Student: How does a binder grip a surface crowded with lysines and arginines, yet broken up by aromatic and aliphatic side chains? That is the problem posed by this Myb-like domain-containing protein from Candidatus Woesearchaeota.

The target sequence is: MKQRQELIRPWTSEEEDLLRKTYPTTSDEEIRRIFGRSIESIKGKVYRLRIRRDWRVIKEKLSRKTKERWARIKEGQKNTS

The starting 90-residue minibinder is: GEKDWFEELVEEFYKALEEFKGQKNPKKKLELAAHIADIIEVLVDEGFGDDEEELRILKEMIKKAMQASGGFSEDVKRIFEKLMKKLEAQ

Here is the predicted structure of the unmutated complex.
Amino acid sequence: MKQRQELIRPWTSEEEDLLRKTYPTTSDEEIRRIFGRSIESIKGKVYRLRIRRDWRVIKEKLSRKTKERWARIKEGQKNTS
Amino acid sequence: GEKDWFEELVEEFYKALEEFKGQKNPKKKLELAAHIADIIEVLVDEGFGDDEEELRILKEMIKKAMQASGGFSEDVKRIFEKLMKKLEAQ
């Protein structure tokens, strides 16, 4: 019974059109808010439609991972007296 | 265009891997290993590997990183294992 709910909301053509316009330039956090869908559902649809990110979103994602690593390193340095 | 970021990240991966192999400072070596894993994670997360040629390239990249893995932390090794499992599920 519960598994049926995971299949309930098919993508409409209006949603697909909006996805093509927004996904290349929109962060994962914001794209989830726009569509009200899980990131897994969105990325699965993006895969099937062959929609790709803009390079700037990719660079920002990589830069954020680096910044998070630096923040952990600085936090470790603070903890060593 | 759209294919440029894939090629740029693949190039950055191999550049970082060569730097990793030659890096003698343990702290910087760990940072390079994490950067290498981050590049592969972004590639997989953004859909690189969707066709057979891309999948072959990803598997080769992970294999080369694992072959050079002397000096990788347990966290980085775990990342590579997770990524390989993702690719095998495809």

Tutor: Acids can pair with those charges, while nonpolar groups can cover the greasy patches. All structures and binding effects here are predictions from modelled interfaces, not measurements.

Student: The first step changes the binder by L9F, in helix 1, and D50P, in a loop. What happens?

Tutor: The rank holds steady, so the start remains the running best. F9 trades the target's W55 for K59 and L62 while keeping I58. P50 stays against target Y47 but cannot form the aspartate's salt bridge to R52.

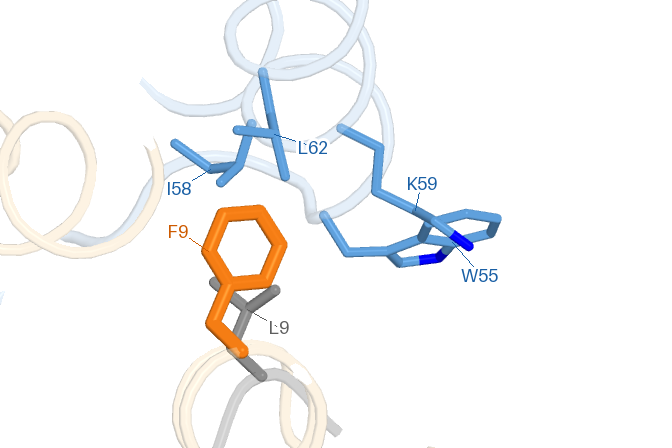
L9F beside target W55, I58, K59 and L62, with the old side chain gray, the new one orange and target residues blue. Throughout, dashed lines are the polar contacts of just the one model drawn; the text goes by what most predictions agree on, which may be fewer bonds.

Student: What about E2K with E8Y?

Tutor: They make no real difference in silico and are dropped. Binder position 2 has no lasting contact either way, and Y8 gives up the glutamate's contact with target W55.

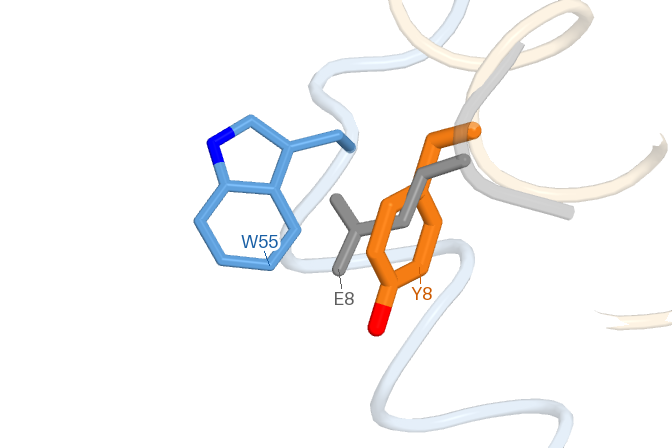
E8Y near target W55.

Student: And D50G with K77L?

Tutor: The rank is about the same, so neither is kept. Glycine exchanges contacts with target Y47 and R52 for a backbone hydrogen bond to target R50. Binder position 77, in helix 4, stays off the interface.

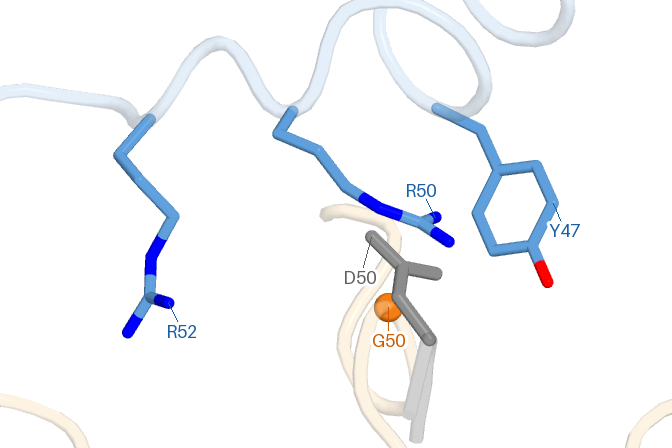
D50G with target Y47, R50 and R52.

Student: Next come A34E and E46D, both in helix 2.

Tutor: Predicted binding is essentially unchanged, and the start stays. E34 lies against target R69, as alanine does. The shorter D46 no longer reaches target I58 but keeps the salt bridges to K43, R53 and K61, suggesting that charge matters more than length here.

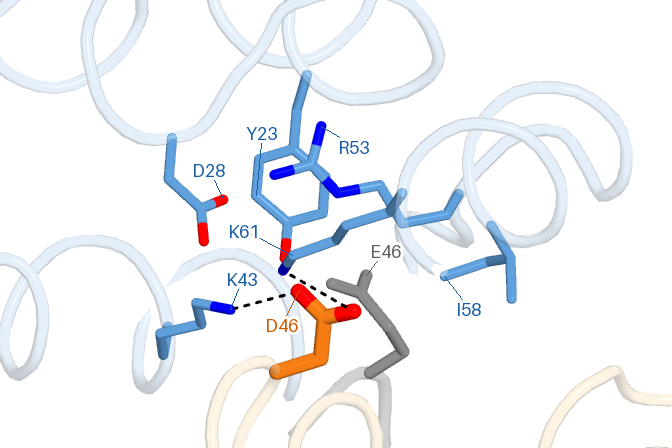
E46D among target Y23, D28, K43, R53, I58 and K61.

Student: How do A34Y, D45M and E46Q fare?

Tutor: They rank lower and are discarded. The variant has no reliable placement, so its contacts cannot be read. Removing acids that pair with the target's K43, R53 and K61 is a plausible cause, though the bulky tyrosine could contribute.

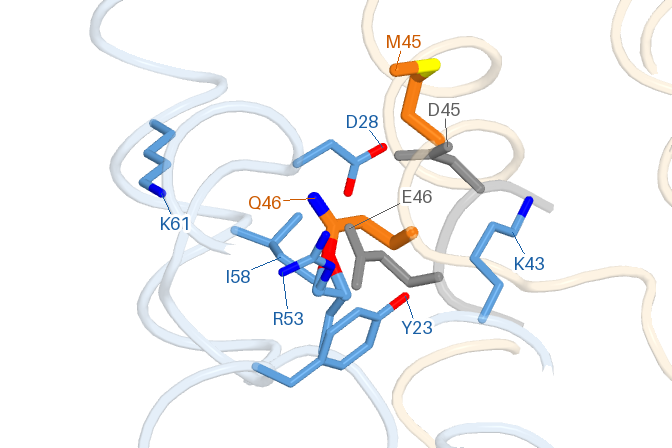
E46Q and D45M with target Y23, D28, K43, R53, I58 and K61.

Student: What of E8K with the loop substitution G47Y?

Tutor: This pair outperforms the start in silico and becomes the running best. K8 touches target W55 as glutamate does, and the binder's new Y47 finds no consistent partner. Its neighbour F48, however, gains contact with target K43 and G44, so replacing a flexible glycine may reshape the loop.

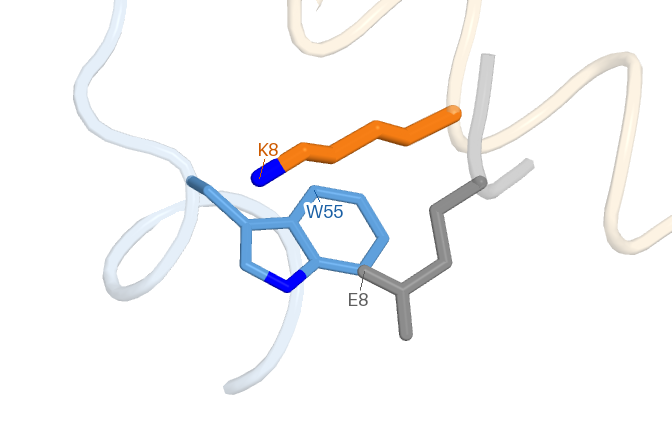
E8K beside target W55.

Student: On that background, what do L32I and H35Y do?

Tutor: The ranking hardly moves, and both are left behind. Binder position 32 stays clear of the target, while Y35 simply takes over histidine's contact with target L62.

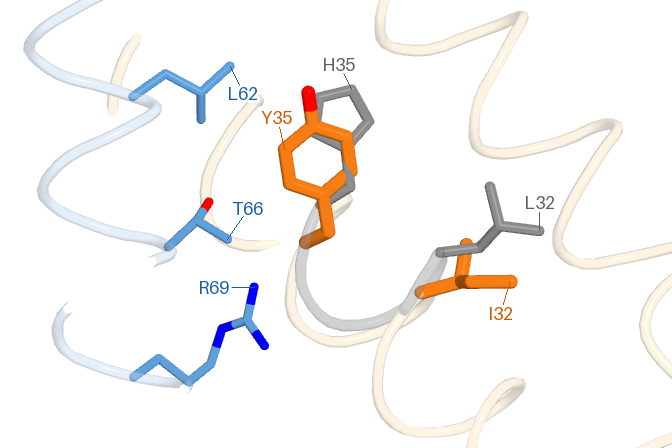
H35Y and L32I with target L62, T66 and R69.

Student: And D38F with D75W?

Tutor: They are predicted to weaken binding and are not kept. Both binder aspartates form salt bridges with target R69, and D38 also hydrogen-bonds to T66. F38 still lies along the target's K65, T66 and R69, and W75 reaches I73, but these contacts apparently cannot repay the lost polar ones.

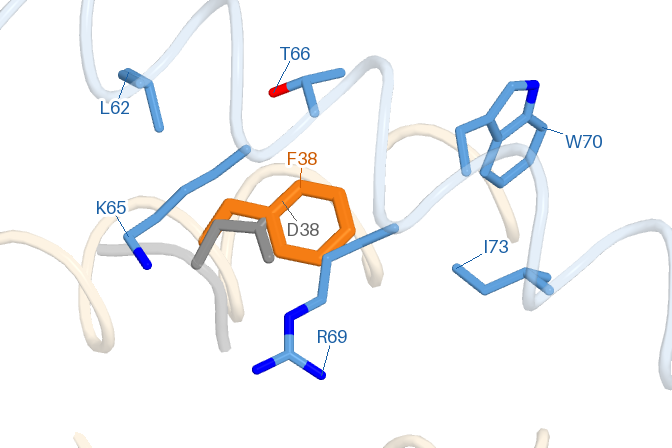
D38F among target L62, K65, T66, R69, W70 and I73.

Student: Then K8D with E46V?

Tutor: That variant ranks far lower and is set aside. No dependable binding arrangement emerges. Valine cannot make the salt bridges from binder position 46 to target K43, R53 and K61, a likely cost, although K8D is not tested separately.

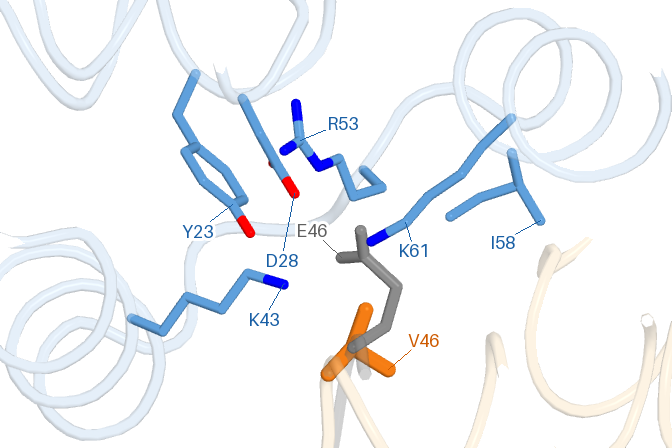
E46V, laid onto the earlier design's pose, with target Y23, D28, K43, R53, I58 and K61.

Student: How about E12D, E46R and I79N?

Tutor: They underperform in silico, so the running best stands. The binder shifts, and its R46 hydrogen-bonds to the backbone of target R53 but sits near the like-charged R52, with the old salt bridges gone. Binder D12 and N79 lose only marginal contacts, which points to the charge reversal.

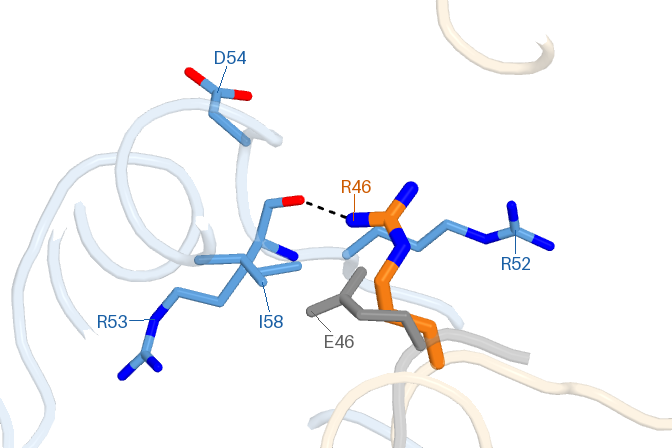
E46R with target R52, R53, D54 and I58, the old binder laid onto the new pose.

Student: What comes of L30F, A34M and D50G?

Tutor: Together they are predicted to strengthen binding, giving a new running best. In helix 2, F30 reaches target W70 and I73, which leucine does not, and M34 adds I73 to alanine's contact with R69. Covering this hydrophobic patch is the likely gain, since G50 only grazes target Y47, like the aspartate it replaces.

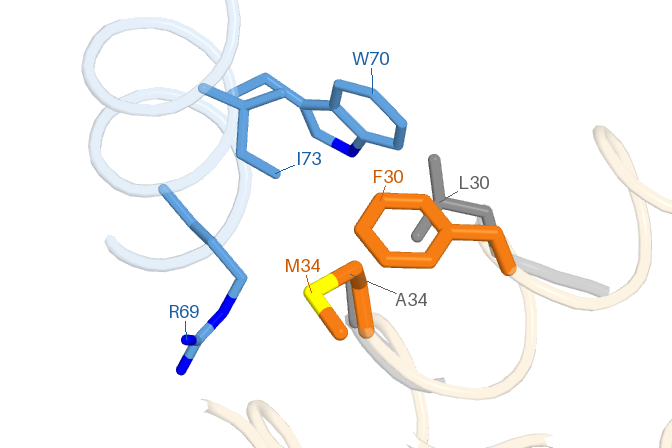
A34M and L30F with target R69, W70 and I73.

Student: Next, A33L with K77L?

Tutor: The pair ranks higher and is carried forward. Neither leucine makes a lasting target contact, and binder D38 merely gains some packing against target T66. The contacts do not explain the result.

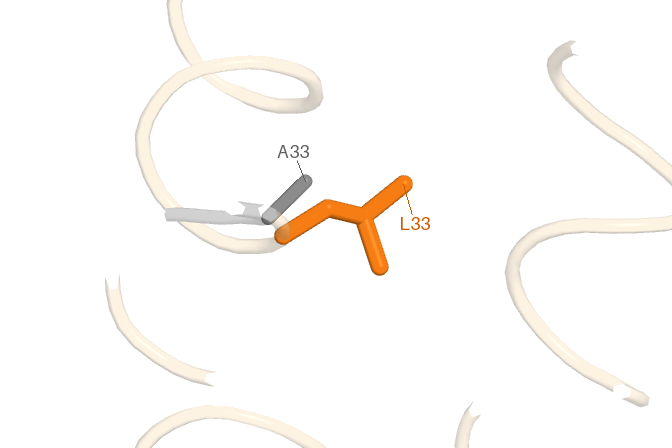
A33L, with no target residue close enough to be drawn.

Student: And D38T, G49S and I79T?

Tutor: These rank higher and join the running best. T38 leaves target T66 and R69 to lie against L62 and K65. T79, in helix 4, hydrogen-bonds to R69, which isoleucine only brushes, and S49 skims target K43, G44 and Y47. With binder D75 also pairing with R69, an acid at 38 seems dispensable, though no single substitution can take the credit.

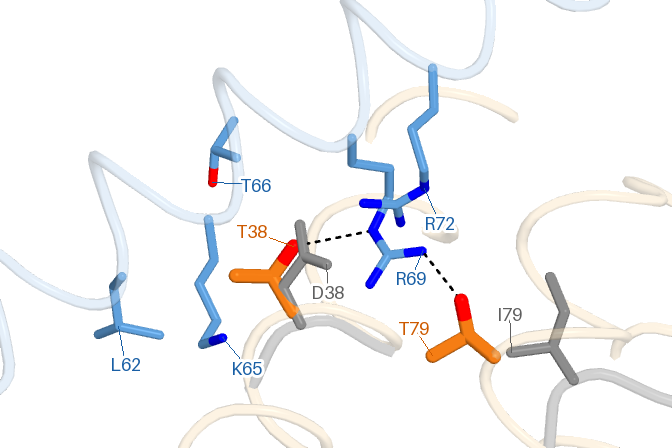
D38T and I79T with target L62, K65, T66, R69 and R72.

Student: What about E31A, F48G and D75Y?

Tutor: They are predicted to weaken binding sharply and are rejected. Glycine removes a ring nestled among target V46, Y47, R50, I51 and R52. Y75 touches target I73 but forfeits salt bridges to R69 and R72, and A31 scarcely reaches W70. Any of these losses could matter.

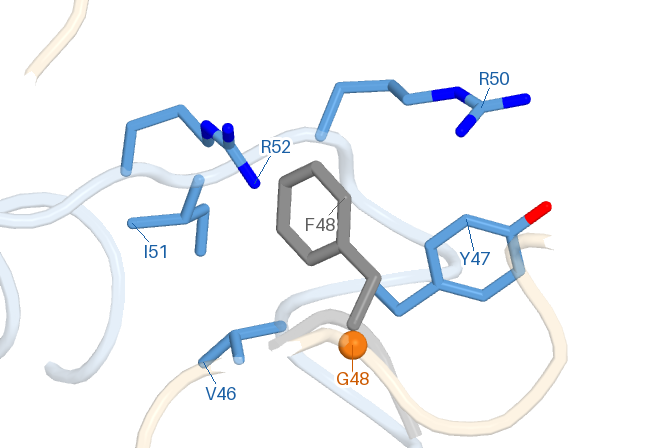
F48G with target V46, Y47, R50, I51 and R52.

Student: And E41S, D51S and E54P?

Tutor: The rank falls a long way, so they are dropped. The binder loses salt bridges from E41 to target K65 and R69, from D51 to R50, and from E54 to R52. A hydrogen bond from S41 to target K65 seems poor compensation, and proline may also disturb helix 3.

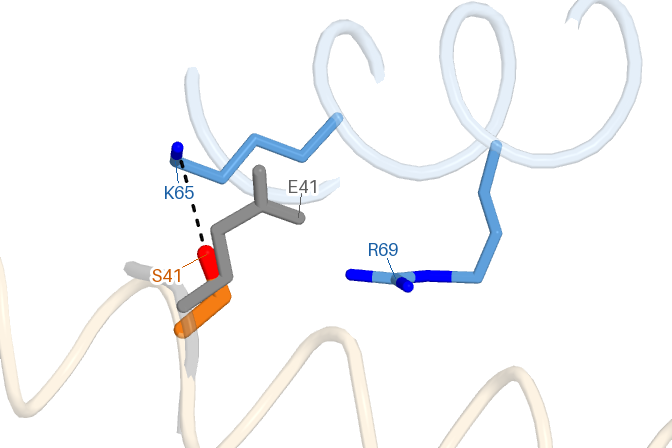
E41S with target K65 and R69.

Student: How does W5P with H35Y compare?

Tutor: It underperforms the running best in silico and is not adopted. Binder W5 lies against target R52, W55 and I58 and hydrogen-bonds to the R53 backbone, whereas proline keeps only W55. Y35 gains target L62, apparently too little to compensate.

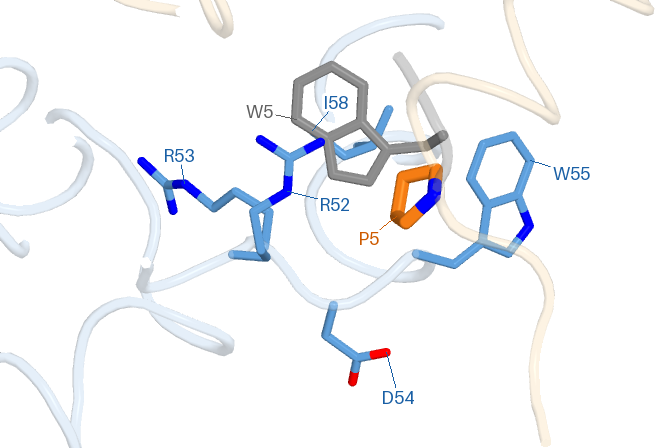
W5P with target R52, R53, D54, W55 and I58.

Student: And W5P with Q67E?

Tutor: This ranks lower too and is discarded. P5 touches target W55 and I58 but again loses R52 and the hydrogen bond. Binder position 67 is off the interface either way, so the missing tryptophan is the likeliest cause in both steps.

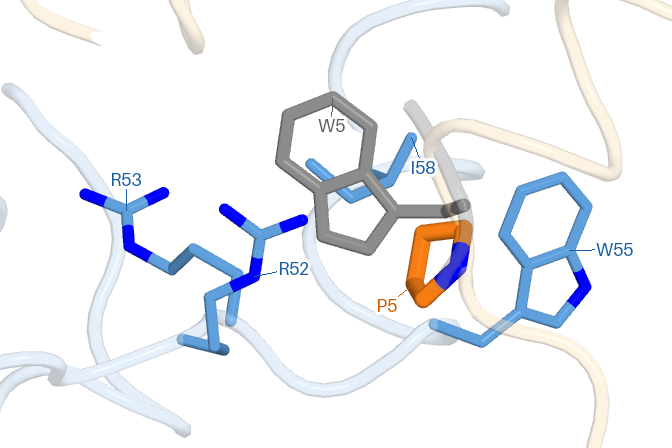
W5P with target R52, R53, W55 and I58.

Student: Which design is best overall?

Tutor: The one carrying E8K, L30F, A33L, A34M, D38T, G47Y, G49S, D50G, K77L and I79T. It ranks far higher than the start, and its interface is predicted with confidence.

Its sequence is: GEKDWFEKLVEEFYKALEEFKGQKNPKKKFELLMHIATIIEVLVDEYFSGDEEELRILKEMIKKAMQASGGFSEDVLRTFEKLMKKLEAQ

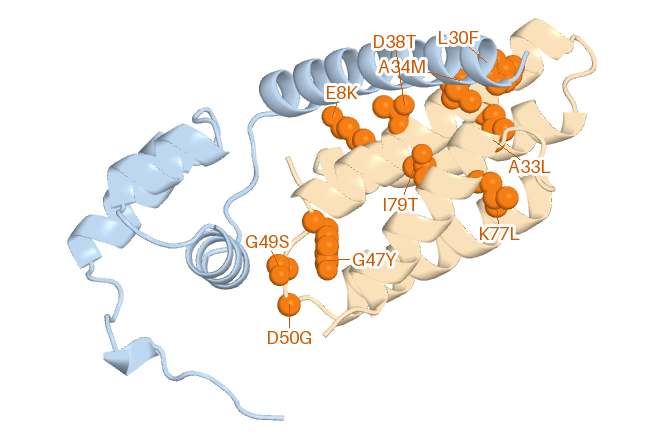
The final complex, with the target pale blue, the binder pale orange and side chains that differ from the start as orange spheres.

Student: So what does this target want from a binder?

Tutor: The predictions favor hydrophobic anchors surrounded by acids. The binder's W5 covers target R52, W55 and I58, F48 covers the stretch from V46 to R52, and F30 and M34 cover W70 and I73. L9, T38 and V42 gather around target L62.

They also favor an acid at binder position 46, facing target R53 and K61, and acids at 41, 45, 51, 54 and 75 for the other basic residues. A small polar side chain at 79 suits target R69.

They disfavor neutralizing or reversing position 46, stripping several acids together, replacing both 38 and 75 with aromatics, and shrinking W5 or F48. Because the substitutions come in groups, each single-position preference remains an inference.